Target, a DUF930 domain-containing protein from Microbulbifer: MLHAPTAVVRFSLPLLAVLALSAWTRAADETVGEPQLSAAQTKVVEEQIAGLKSAEGRQLASKWSNAKKVAEVMCQPLALETLRARVPGTDRVFLGTEDQGTLTLSSNRLLSGRGELRLGNDWREFLFDCHLDPDTGKATAFRVTFEER

Starting binder, a 71-residue minibinder: DKKRADLLFDYLFHKKGDTPELRKDPKYRKIYDDMLAAVKADDFAAFLKTVKKAGADPDSALEVWFQLQNE

The site had a helical part, including target Leu60, Lys68 and Glu72 with the loop residues Leu52 and Trp64, and a strand part, including Arg92, Phe94, Glu116 and Trp123. Binder helix 1 lay against the strands, helix 4 met the stretch from Ser54 to Leu60, and helix 5 reached both parts. All structures and outcomes here were computed, and no affinity was measured. Each mutant was compared with the template, the best design up to that point.

The first mutant, E21L, replaced a glutamate in binder helix 2 that had no lasting contact with the target. The predicted verdict was an equivalent binder. Leucine made no lasting contact either, so the change in charge probably lay too far from the interface to matter.

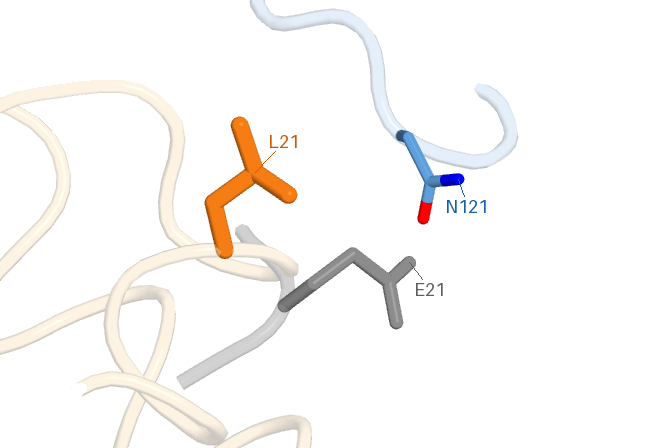
E21L near target Asn121, with the old side chain in gray, the new one in orange and target residues in blue. Here and below, any dashes link polar atoms that lie close in one sampled model; the text counts only contacts that most of the models share.

E63A removed a helix 5 glutamate that formed a salt bridge with target Lys68 but also lay against the like-charged Glu72. Following this replacement, the complex was predicted to be more stable. Alanine still touched Glu72, and binder Asp59 gained a hydrogen bond to target Trp64. Relief from repulsion or crowding apparently outweighed the lost salt bridge. The template now carried E63A.

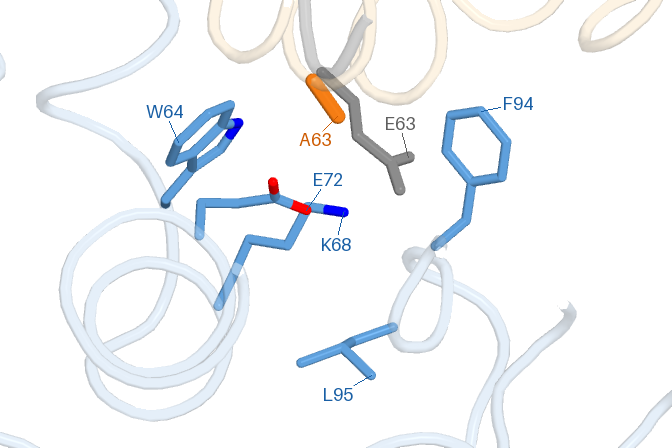
E63A with target Trp64, Lys68 and Glu72.

D59N changed that helix 5 aspartate, the hydrogen-bond partner of target Trp64, to its neutral amide. Once it was introduced, the modelled interaction persisted essentially unaltered. Asparagine kept the bond and also rested against Trp64, which suggested that the negative charge was dispensable.

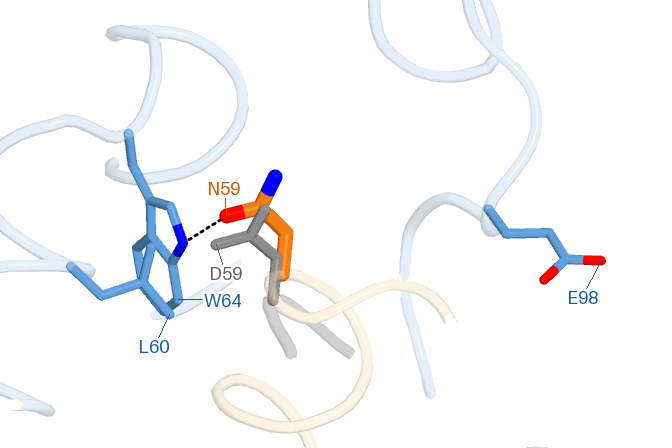
D59N with target Leu60, Trp64 and Glu98.

F44Y added a hydroxyl to the helix 4 phenylalanine that covered target Ser54, Glu56 and Gly57. Introducing it lowered the predicted affinity. Tyrosine reached Leu60 but lost Glu56, and binder Leu62 lost touch with Gly57. A glycine leaves a flat patch where a ring can approach the backbone closely, and the hydroxyl may have disturbed that fit.

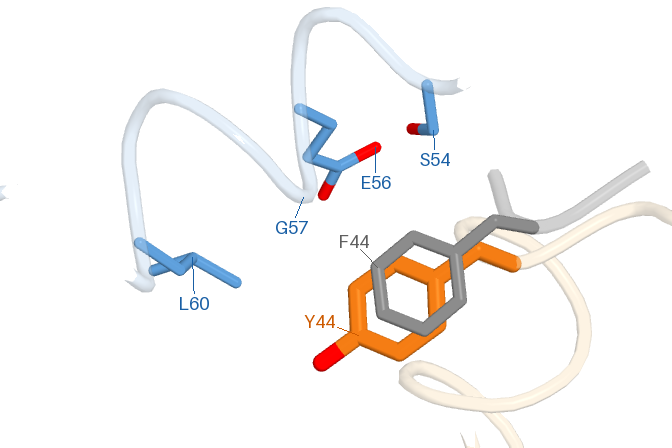
F44Y with target Ser54, Glu56, Gly57 and Leu60.

A63L enlarged the helix 5 alanine that sat against target Glu72. With leucine in place, the binder was expected to bind worse. The Glu72 contact remained, and binder Asp59 gained a salt bridge to target Lys68, so the contacts alone did not explain the decline. A branched, nonpolar group may have been awkward to fit beside these charged residues.

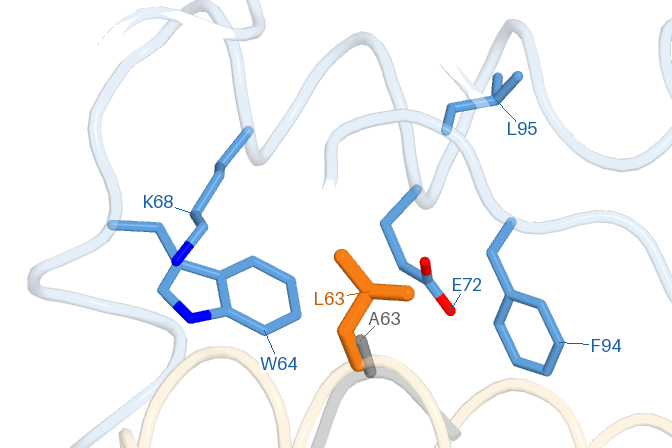
A63L with target Lys68, Glu72 and Leu95.

L62F put an aromatic ring in place of the helix 5 leucine nestled among target Gly57, Leu60, Ala61 and Trp64. The computed verdict was an impaired binder. Phenylalanine kept these neighbors and added Leu52, but touching more residues need not mean fitting better. The hollow probably suited the size and shape of leucine.

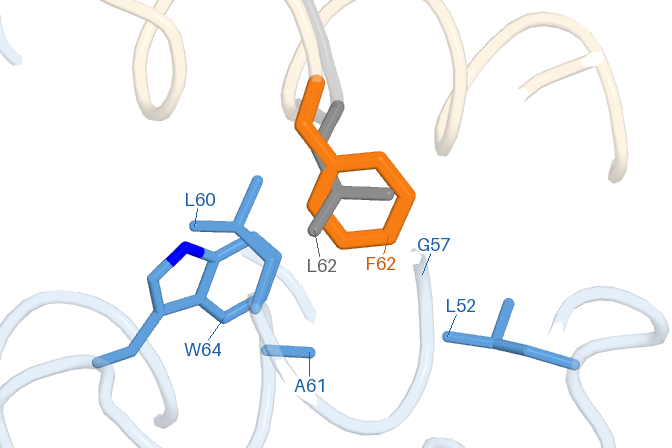
L62F with target Leu52, Gly57, Leu60, Ala61 and Trp64.

D59S shortened the binder aspartate that was hydrogen-bonded to target Trp64. The resulting complex was predicted to be about as stable as the template's. Serine made the bond too, as asparagine had, so a small polar side chain seemed sufficient here.

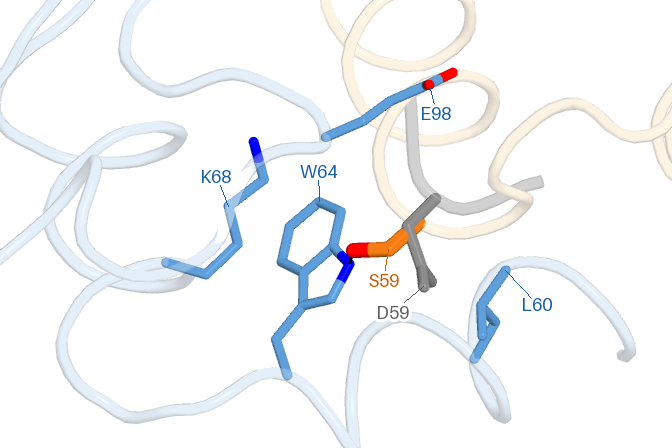
D59S with target Leu60, Trp64, Lys68 and Glu98.

L62D placed a charge where binder Leu62 met target Gly57, Leu60, Ala61 and Trp64. The modelled interaction weakened. Aspartate formed a hydrogen bond with Trp64 and a salt bridge with Lys68, but lost Gly57 and Ala61, while binder Asp59 gave up its own bond to Trp64. The new polar contacts probably could not repay the cost of stripping water from a carboxylate and losing the nonpolar fit.

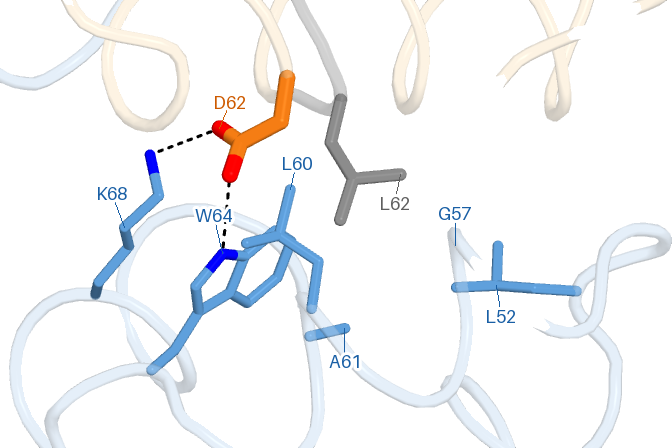
L62D with target Gly57, Leu60, Ala61, Trp64 and Lys68.

N70D altered an asparagine at the end of binder helix 5 that only grazed target Gln48. The predicted affinity stayed about the same. Aspartate held no persistent contact, and so marginal a position presumably had little to lose.

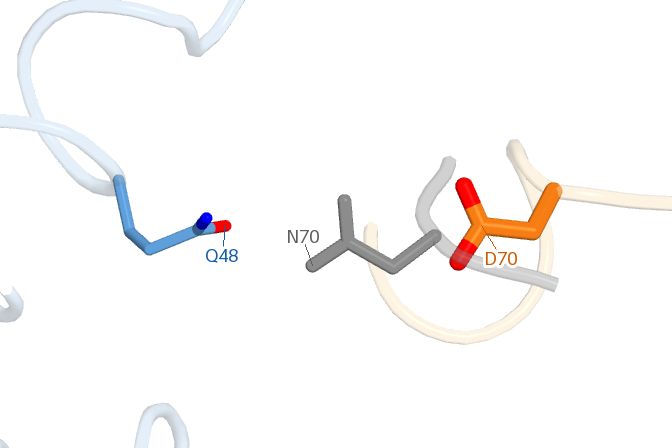
N70D with target Gln48.

L68M exchanged a helix 5 leucine that brushed target Arg92 for a more flexible nonpolar residue. This mutant was expected to bind much as the template did. Methionine did not settle against the target, suggesting that the original contact had contributed little.

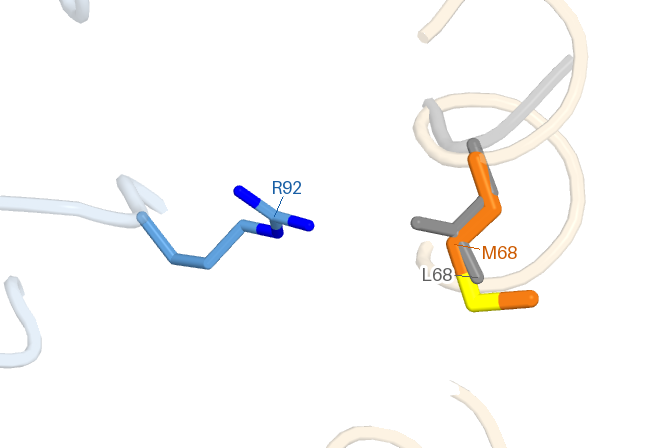
L68M with target Arg92.

L48Q made a helix 4 leucine polar. That leucine had touched target Leu60 in the starting design but had no stable target contact in the template. The prediction was an impaired binder. Glutamine only skimmed Leu60, while binder Phe44 gained contact with Leu60 and binder Leu62 lost Gly57. Leu48 may therefore have worked indirectly, holding its nonpolar neighbors in position.

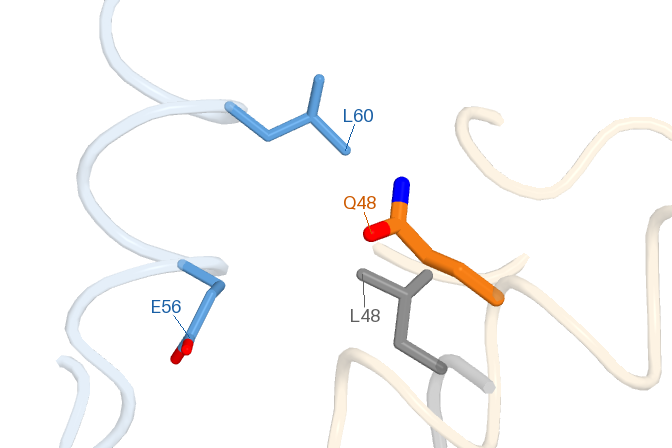
L48Q with target Glu56 and Leu60.

H14I replaced the helix 1 histidine that hydrogen-bonded to target Glu116 and leaned on Trp123. Following the replacement, the modelled complex was less stable. Isoleucine kept the Trp123 contact but had no polar group to offer Glu116. The missing hydrogen bond was the likely cost, and a new contact between binder Leu68 and target Arg92 did not make up for it.

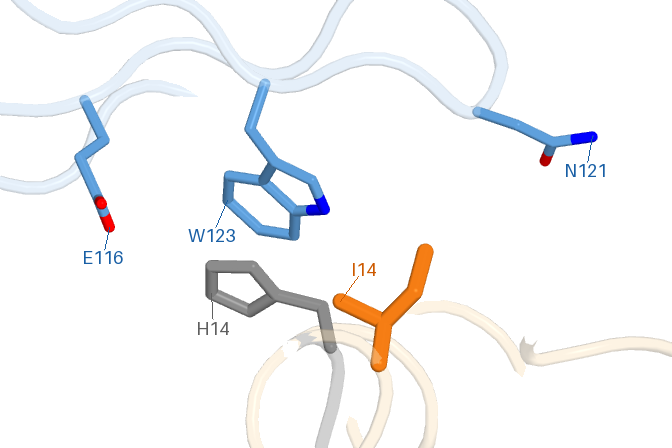
H14I with target Glu116, Asn121 and Trp123.

Y11K exchanged the helix 1 tyrosine lying against target Phe94 and Trp123 for lysine. Once it was introduced, the predicted interaction strengthened. Lysine retained both aromatic neighbors and formed a salt bridge with Glu116, while binder Lys15 lost its bridge to that residue. Lysine probably suited the spot because its hydrocarbon stem could lie along the rings while its charged tip reached the acid. The template now carried Y11K/E63A.

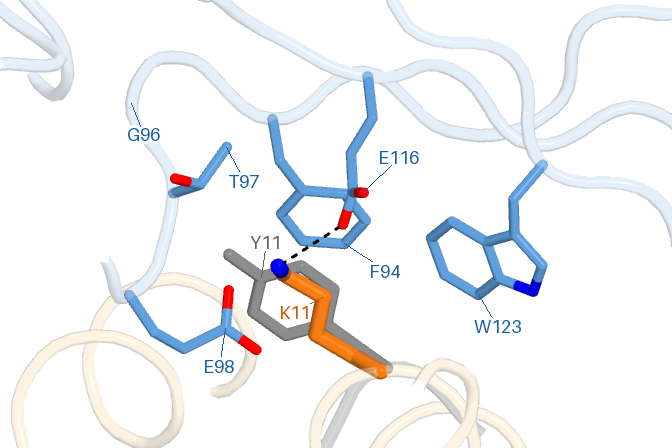
Y11K with target Phe94, Glu116 and Trp123.

A63Y put a large ring at binder Ala63, which in this template only lightly touched target Lys68 and Glu72. Introducing it lowered the predicted affinity sharply. Tyrosine contacted Trp64, Glu72 and Leu95 and hydrogen-bonded to the Leu95 backbone, and binder Asp59 again paired with Lys68. These gains did not account for the result. Since glutamate and leucine had also fared worse than alanine, the likeliest reading was that bulk here hindered the seating of helix 5.

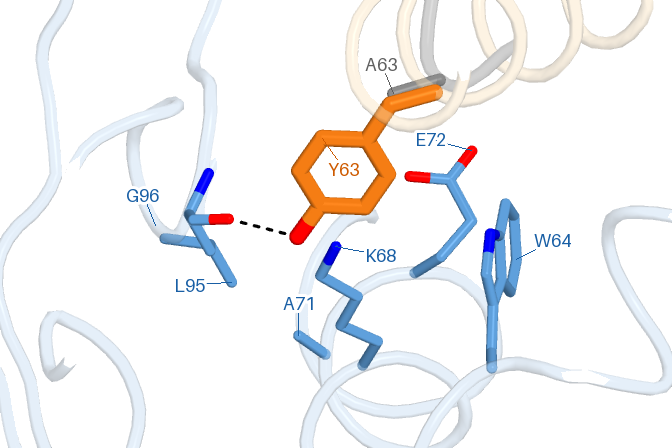
A63Y with target Trp64, Lys68, Glu72 and Leu95.

F66L trimmed a helix 5 phenylalanine whose only firm partner in the template was target Leu52. With leucine in place, binding was expected to be about the same. Leucine touched Leu52 and Trp64, while binder Asp42 lost its salt bridge to target Lys53, and binder Gln69 lost its hold on target Gly51 and Leu52. Gains and losses may have roughly cancelled.

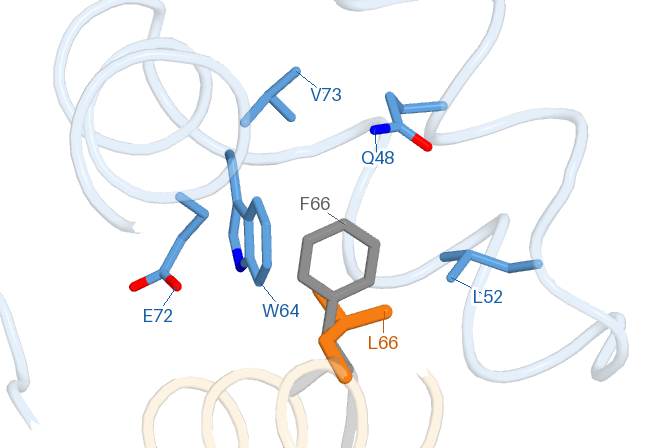
F66L with target Gln48, Leu52, Trp64 and Val73.

F44R substituted arginine for the binder ring that covered target Ser54, Glu56 and Gly57. The computed verdict was a greatly impaired binder. Arginine lost those contacts and, instead of pairing with Glu56, ended up near the positively charged Lys53. Binder Asp42 lost its bridge to Lys53, and binder Ala45 parted from Glu56. Repulsion and lost packing together probably loosened this edge of the interface.

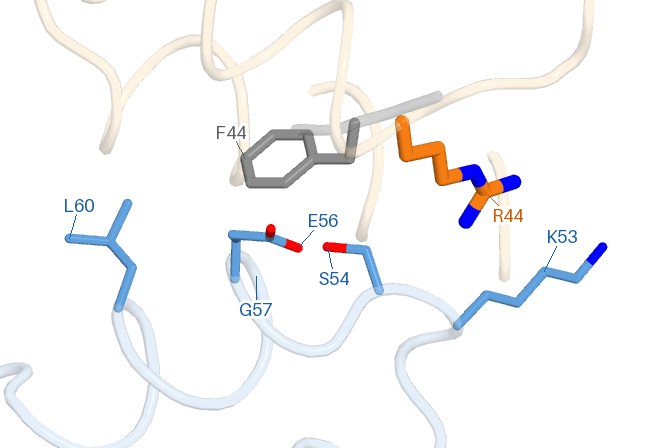
F44R with target Lys53, Ser54, Glu56 and Gly57.

F66W enlarged the binder phenylalanine that rested on target Leu52. Following this replacement, the complex was predicted to be far more stable. Tryptophan spanned Gln48, Ile49, Leu52, Trp64 and Val73, and binder Leu62 also came into contact with Leu52. The broad indole ring apparently filled a largely nonpolar pocket that phenylalanine and leucine had only partly occupied. F66W was kept.

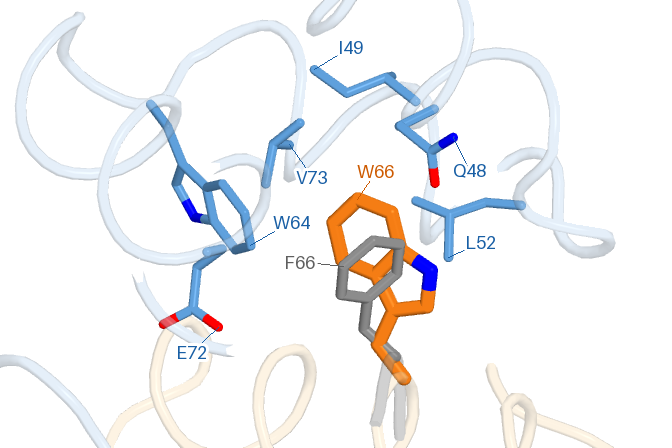
F66W with target Gln48, Ile49, Leu52, Trp64 and Val73.

The best design overall was thus Y11K/E63A/F66W. Its interface was modelled with confidence, and it was predicted to bind far better than the starting design.

Final binder: DKKRADLLFDKLFHKKGDTPELRKDPKYRKIYDDMLAAVKADDFAAFLKTVKKAGADPDSALAVWWQLQNE

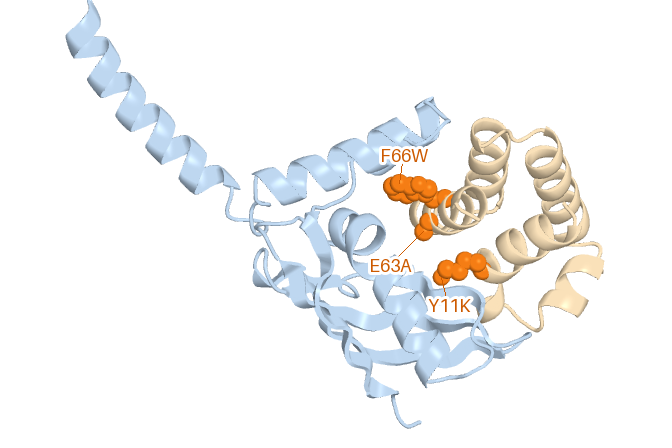
The whole final complex, with the target in pale blue, the binder in pale orange and the side chains that differ from the start as orange spheres.

On the helical part of this target, the predictions favored nonpolar side chains matched in size to each space. That meant tryptophan at binder position 66 for the pocket around target Leu52 and Val73, leucine at 62 beside target Leu60 and Trp64, and phenylalanine at 44 over target Gly57, with binder Leu48 as likely support. Position 63 did best as a small alanine beside target Glu72, and 59 accepted each of the small hydrogen-bonding residues tried against target Trp64.

On the strands, the predictions favored lysine at binder position 11 and histidine at 14, each able to lie against target Trp123 while offering a polar group to Glu116. Binder Leu7, Val64, Gln67 and Glu71 also held the region around target Arg92 and Phe94, but were never varied. The replacements at 21, 68 and 70 made little difference.

The predictions argued against bulk or an acid at binder position 63, a ring or an acid at 62, a hydroxyl or a positive charge at 44, a polar residue at 48, and the loss of the hydrogen bond at 14. Throughout, they favored a side chain that suited its surroundings over one that merely added contacts.